# Mutating a minibinder against a Gimesia transcriptional repressor

The target is a transcriptional repressor from Gimesia, or possibly one domain of it.

Target sequence: MIRRNRSYLEEFAIRIREHNLFKATRERLLIVRHIHEQYRQRESFTGVDVAESIKVATPRRVSLSTVYRTLRCLVEVELLDRLEQEPSSQSDPPLILYCLPVAWRD

The binder has 88 residues, forming an N-terminal loop and three helices.

Starting sequence: SSPDDPGETEEQRQAALEDMMSNLLFLMGIVRRLREIRAENGGLTPEEQADFEEHQRLARDFYDGLMEAAADEAEREAIRERIRREFQ

A model of the two together, with the target as the first chain:
Amino acid sequence: MIRRNRSYLEEFAIRIREHNLFKATRERLLIVRHIHEQYRQRESFTGVDVAESIKVATPRRVSLSTVYRTLRCLVEVELLDRLEQEPSSQSDPPLILYCLPVAWRD
Amino acid sequence: SSPDDPGETEEQRQAALEDMMSNLLFLMGIVRRLREIRAENGGLTPEEQADFEEHQRLARDFYDGLMEAAADEAEREAIRERIRREFQ
């Protein structure tokens, strides 16, 4: 049986330190844990999905700027994939989708 | 660098702001489409009305998040002008 040595949250904390990126604040770690727990079985999700679900999941209000900075950090350290879908109408902005890398999904 | 995140580069800050802006514009597009449906049909179904109100609330949340994330009043005004331009 092969086990991962580190959790998703631990891997995030190590990678952001190695990349000299954002500080792993308490709020960012809560967001990272939430994203893995909530979306590990989903094929994809949006930033709006995260904004909605984090409001339900945490006892304290987390600012959207912190949520989006954390999403960009996750992408930067390759713990989240970011895709832009072309809109169905030329007047619509592109849809930003996220997914966990296959190794971190159920 | 930001007081909240001293290791953040200006490029990283702008990328996060751009993602928030894209989501705001996406939500505003949904709100606009629901306004068009309302005009075409003489109203919204209860489900459409709930959807309309939820997306309006989310759009306000993203707008507030952008205003909070902006570095100064000049950047806030630039964001407002972009929103105005995109929704003529």

The site on the target combines a helical surface bearing V48, L64 and Y68 with the strand residues L95 and I96. Charged side chains, including R28, E52, K55, R69, R72 and R82, accompany this nonpolar surface, and loops contribute F22 and P93.

All structures and binding effects described here come from computation, and none has been measured. Each round mutates the parent, meaning the best design so far, and is judged against it.

## Round 1: N23->L

N23->L, in binder helix 1, is predicted to be harmful. The asparagine lies against target V48 and Y68 and hydrogen-bonds to the tyrosine. Leucine is similar in size but cannot make that bond, a plausible cause, although the mutant cannot be placed reliably on the target. The starting design remains the parent.

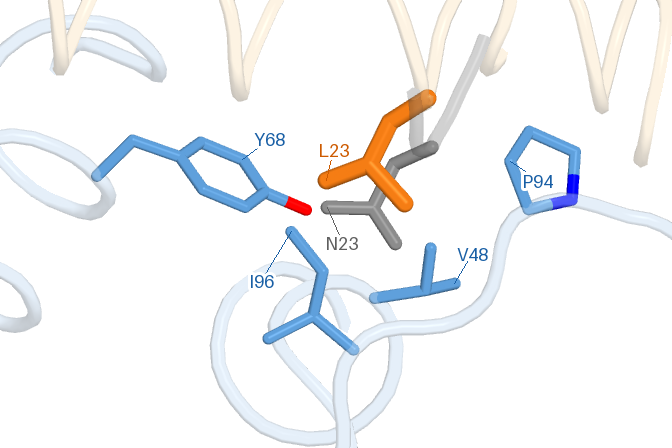
N23->L beside target V48, Y68 and I96, with the old side chain in gray, the new one in orange and target residues in blue. Dashes in these pictures mark polar contacts in a single prediction; the text follows the consensus of the predictions, so the two can differ.

## Round 2: D19->K/E54->R

With D19->K/E54->R, computed binding goes down. Binder D19, in helix 1, forms salt bridges with target R72 and R82, while E54, in helix 2, sits near target E52. A lysine facing two arginines probably repels them, but the mutant's binding mode is uncertain and neither mutation is tested alone.

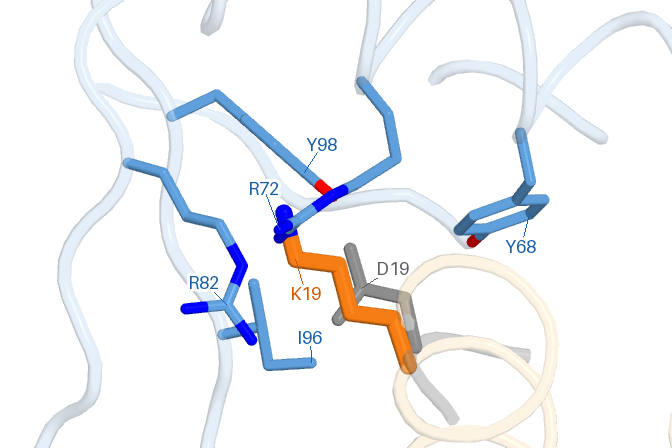
D19->K laid onto the parent's pose, near target Y68, R72 and R82.

## Round 3: N23->L/F26->G

The calculation disfavors N23->L/F26->G and gives no dependable complex. Besides removing the group that bonds to target Y68, the pair deletes the ring that rests on target L95. Glycine may also loosen helix 1, though the leucine alone was already unfavorable.

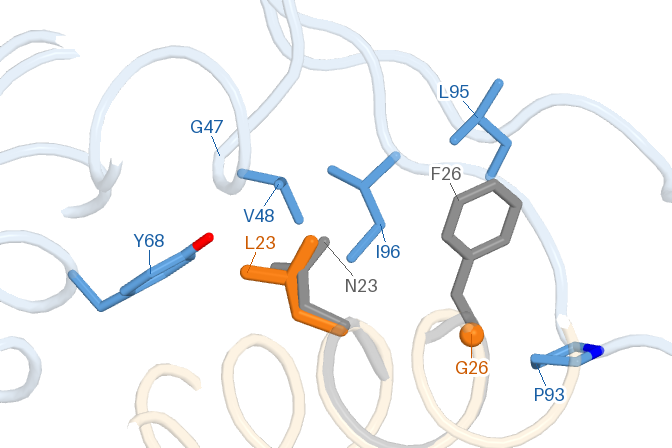
N23->L/F26->G superimposed on the parent's pose, with target V48, Y68 and L95.

## Round 4: R13->P/A16->S

R13->P/A16->S is predicted to be harmful. In the parent's first helix, R13 grazes target R69 and A16 sits against it. Proline lacks the backbone NH that a helix uses, and serine favors helices less than alanine does. With no trustworthy model of this complex, a weakened helix remains an inference.

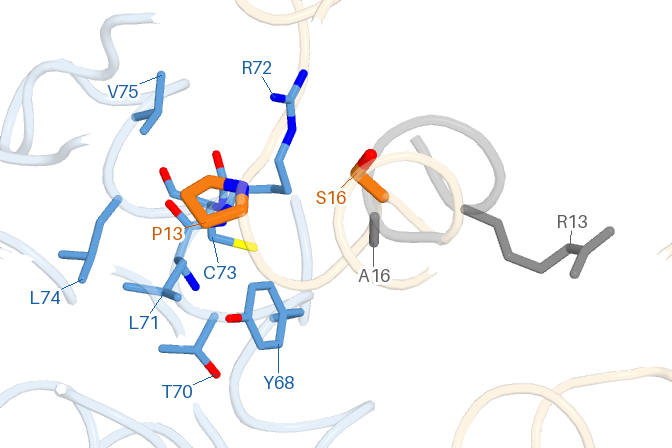
R13->P/A16->S laid onto the parent's pose, near target Y68 and R72.

## Round 5: E54->K

Computed binding goes up sharply with E54->K, which gives the new parent. The binder's glutamate held a negative charge close to target E52. The lysine finds no lasting partner, so the gain probably comes from relieving repulsion. Elsewhere, binder A15 now meets target R72 and binder L58 meets target V48, although binder D61 comes near the like charge of target E52.

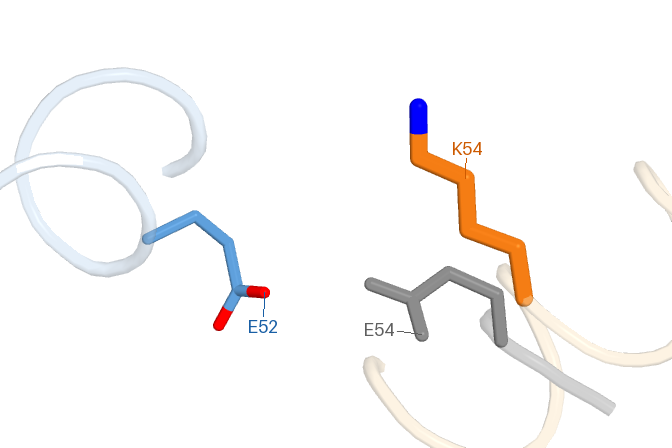
E54->K and target E52.

## Round 6: A69->R

A69->R is strongly disfavored by the calculation. This helix 2 alanine only brushes target S65. A long, positive side chain might crowd that surface or repel target R69, but the mutant's placement is too uncertain to tell.

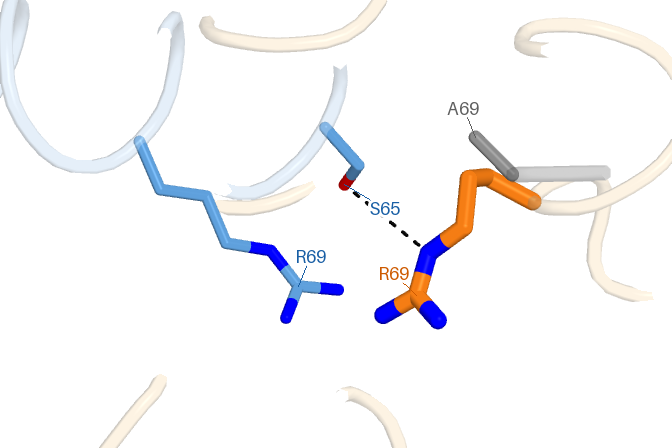
Binder mutation A69->R beside target S65 and R69.

## Round 7: D5->F/E86->H

D5->F/E86->H is predicted to be helpful, and both mutations are carried forward. In the binder's loop, D5 touched target F22 and paired with R28. The phenylalanine instead lies against target R28, T66 and R69, where the arginines offer flat groups and aliphatic stems suited to a ring. In helix 3, E86 had no persistent contact, whereas histidine hydrogen-bonds to the backbone of target S91. Either change could supply the gain.

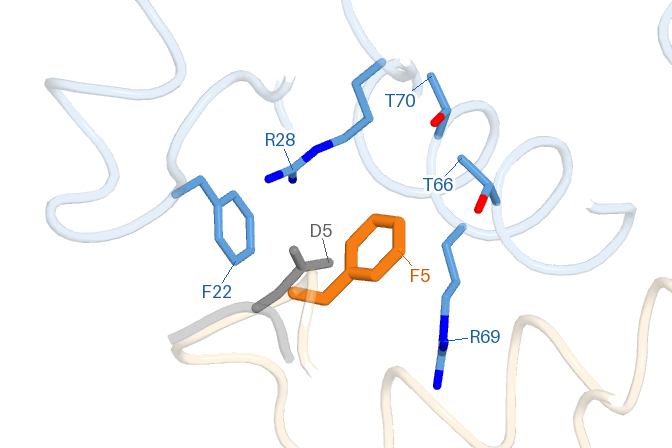
D5->F among target F22, R28, T66 and R69.

## Round 8: F62->L

Computed binding holds about level with F62->L, so the parent stays. The helix 2 phenylalanine contacts target V48, A51, L64 and Y68, and leucine keeps all but A51. This nonpolar patch apparently does not require an aromatic ring.

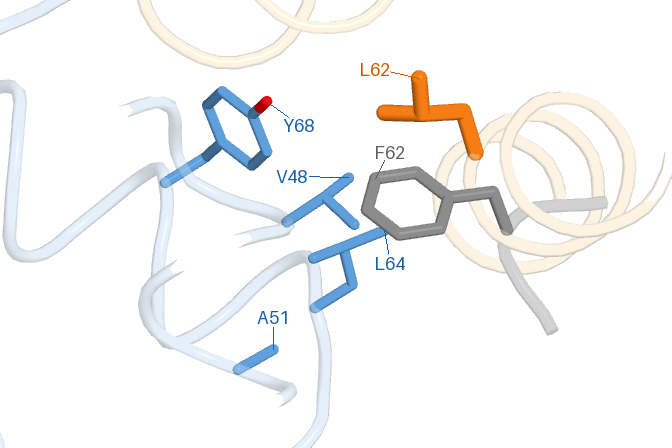
F62->L against target V48, A51, L64 and Y68.

## Round 9: Q12->M/A16->L

The helix 1 pair Q12->M/A16->L sends computed binding down. Binder Q12 hydrogen-bonds to target E76, while methionine only skims target L21 and R72. Leucine at binder position 16 meets target Y68 and R69, just as alanine did, and binder F5 loses contact with target R28 and T66. The missing hydrogen bond, the added bulk or both may be responsible.

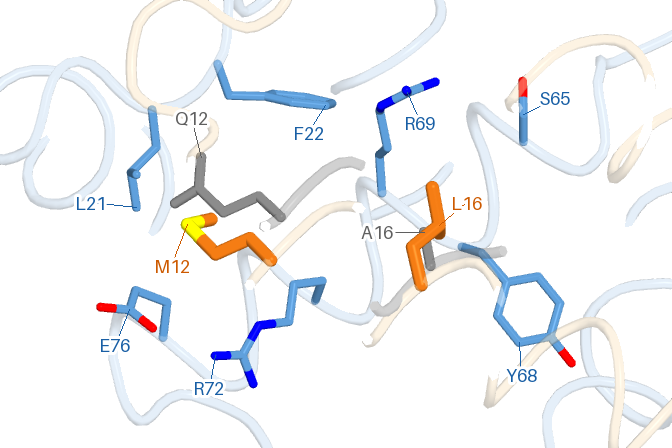
Q12->M/A16->L with target L21, Y68, R69, R72 and E76.

## Round 10: I30->P/D61->I

I30->P/D61->I is disfavored by the calculation. In helix 2, replacing D61 removes both a salt bridge with target K55 and a like charge near target E52, leaving faint contact with target K55 and L64. Binder position 30 has no stable target contact before or after, but proline could distort helix 1. Consistent with that idea, binder Q12 loses its bond to target E76.

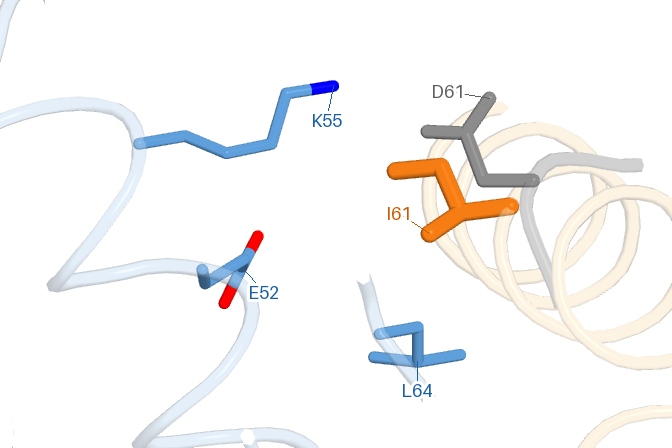
D61->I near target E52, K55 and L64.

## Round 11: D61->I/F62->L

D61->I/F62->L is favored by the calculation and becomes the parent. Binder I61 trades the aspartate's mixed charge interactions for nonpolar contact with target V48, while L62 holds on to target V48, L64 and Y68. Since the leucine alone made little difference, the isoleucine appears useful, at least beside it. That also casts suspicion on the proline in round 10.

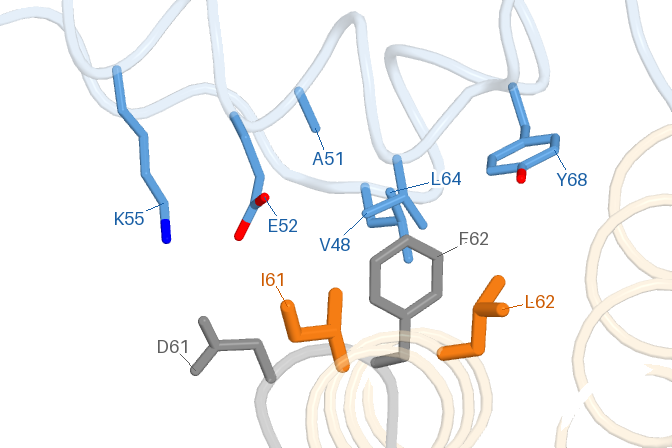
D61->I/F62->L with target V48, E52, K55, L64 and Y68.

## Round 12: D19->P/F26->L

D19->P/F26->L is predicted to be harmless, and the parent is kept. Proline still touches target Y68 and I96 but gives up the salt bridges to R72 and R82 and a hydrogen bond to Y98. Binder position 26 keeps target L95 while exchanging P87 and P94 for D92 and P93. New contacts from binder Q12 and A16 to target R72 may compensate, though they hardly explain why a helical proline is tolerated.

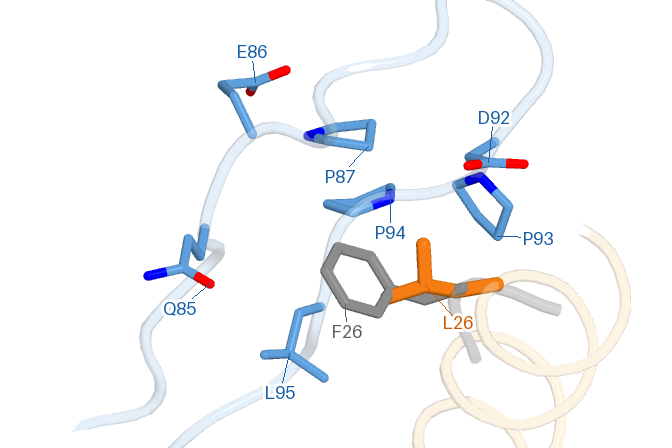
F26->L beside target P87, D92, P93, P94 and L95.

## Round 13: D4->E/N23->D

The calculation is indifferent to D4->E/N23->D, which is not adopted. In the binder's loop, D4 lies near the like-charged target E27, and glutamate merely grazes target T25. Aspartate at binder position 23 preserves the hydrogen bonds to target Y68 and the backbone of I96. Read alongside round 1, this suggests a need for a small hydrogen-bonding side chain.

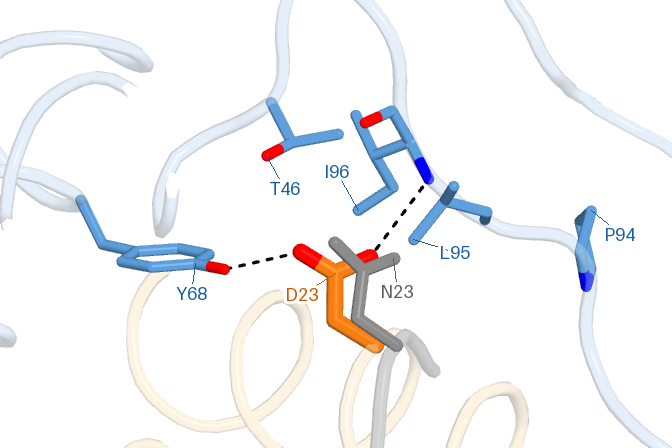
N23->D with target Y68, L95 and I96.

## Round 14: F5->W/R32->N

F5->W/R32->N leaves computed binding about the same, and the parent stands. Tryptophan retains the contacts with target R28, T66 and R69 and adds F22. In helix 1, asparagine gives up the salt bridge from binder R32 to target D92. The effects may cancel, or both may be small.

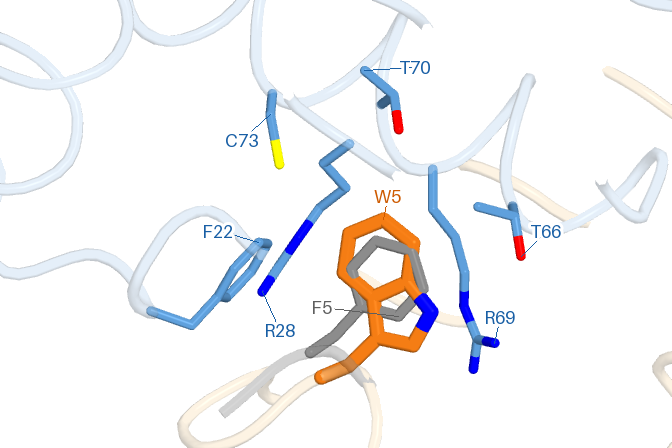
F5->W among target F22, R28, T66 and R69.

## Round 15: S22->L/L62->Y

S22->L/L62->Y is predicted to be harmless but is not retained. In helix 1, leucine loses the serine's hydrogen bond to the backbone of target P94, keeps target I96 and reaches P93. Binder Y62 covers target V48, L64 and Y68 as leucine did, and adds a hydrogen bond to Y68.

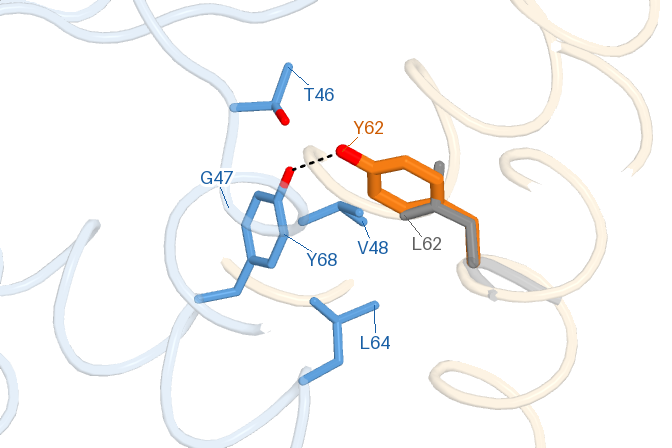
L62->Y against target V48, L64 and Y68.

## Round 16: L62->Y

With L62->Y alone, computed binding is essentially unchanged, as is the parent. The same nonpolar contacts and extra bond to target Y68 appear, so round 15 probably hid no large trade-off. A new hydrogen bond may only repay the cost of taking a hydroxyl out of water.

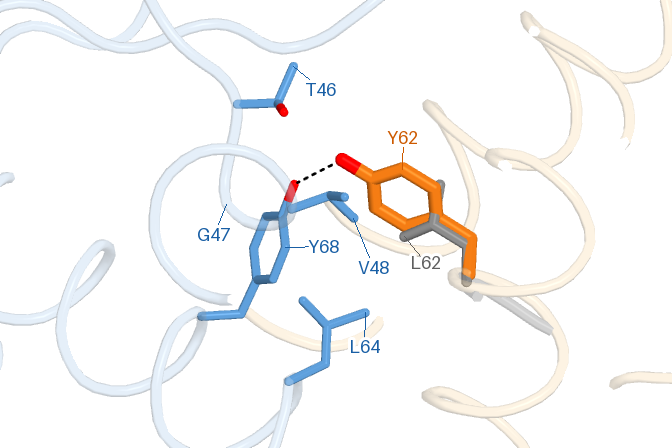
L62->Y with target T46, V48, L64 and Y68.

## Round 17: F5->I/P6->A

The loop pair F5->I/P6->A is neither favored nor disfavored by the calculation and is set aside. Isoleucine lets go of target R28, T66 and R69. Binder P6 rested on target K23, whereas alanine only brushes L21, F22 and K23. These loop contacts seem dispensable, which cautions against crediting the phenylalanine's packing for round 7.

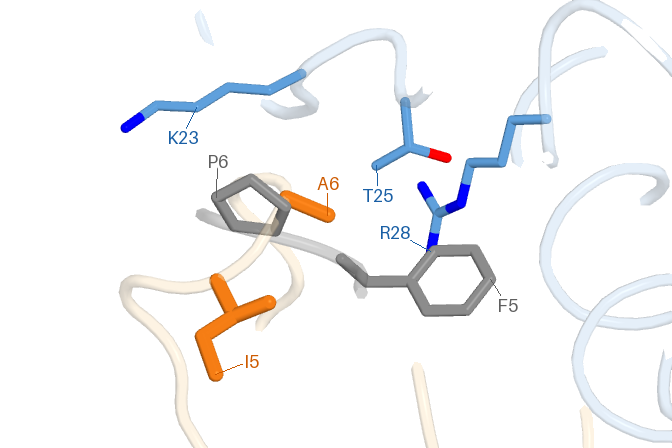
F5->I/P6->A near target K23, T25 and R28, with the parent laid onto the mutant's pose.

## Round 18: L62->F/G65->L

Computed binding goes down steeply with L62->F/G65->L, both in helix 2. Binder G65 scarcely reached target L64, but leucine presses against L64, S65 and Y68. Binder F62 keeps target V48 and Y68 while losing L64, and binder A16 parts from target Y68 and R69. Earlier parents accommodated F62, so bulk at position 65, perhaps together with that ring, may be wedging helix 1 away.

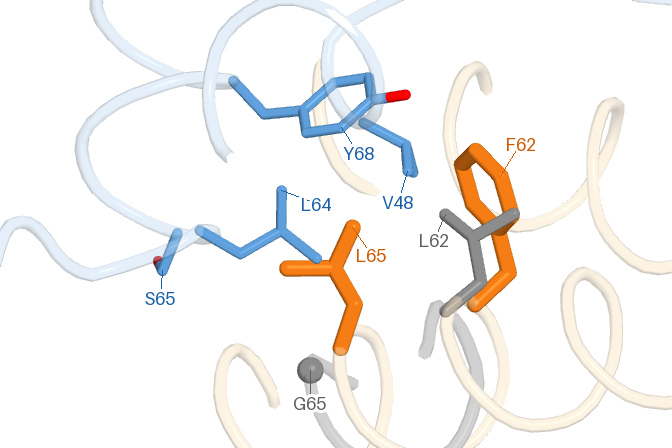
L62->F/G65->L against target V48, L64, S65 and Y68.

## The best design

The round 11 design ranks best overall, with predicted binding far above that of the start. It carries D5->F/E54->K/D61->I/F62->L/E86->H.

Final sequence: SSPDFPGETEEQRQAALEDMMSNLLFLMGIVRRLREIRAENGGLTPEEQADFEKHQRLARILYDGLMEAAADEAEREAIRERIRRHFQ

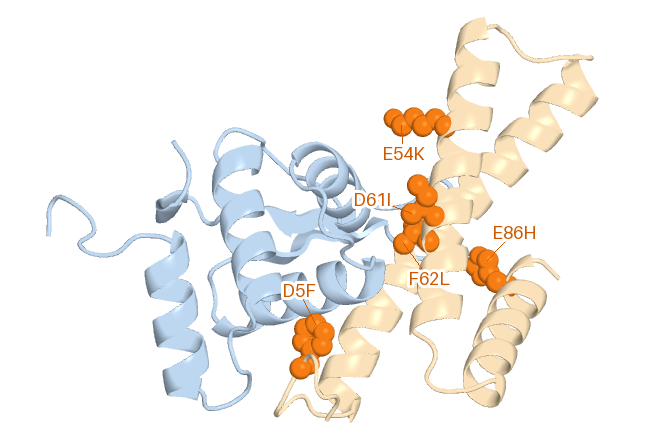
The whole final complex, with the target in pale blue, the binder in pale orange and side chains that differ from the start as orange spheres.

## What this target wants

The predictions favor a binder whose first two helices cover target V48, L64 and Y68 with nonpolar side chains, here M20, I61 and L62. Binder position 62 accepts leucine or tyrosine, and phenylalanine does as well as leucine alongside D61. Position 23 is best kept small and able to hydrogen-bond, as asparagine or aspartate, while phenylalanine or leucine at 26 covers target L95.

Around this core, the clearest computed gain comes from replacing the acid at binder position 54, near target E52, with lysine. Keeping binder Q12 and A16 together is also favored. F5 and H86 help as a pair, although the loop tolerates substitution. Binder D19 complements target R72 and R82, yet its salt bridges appear replaceable.

The predictions argue against leucine at binder position 23 and arginine at 69. Less certainly, because the mutations came in pairs, they also argue against a positive charge at 19, bulk at 65 and proline at 13 or 30.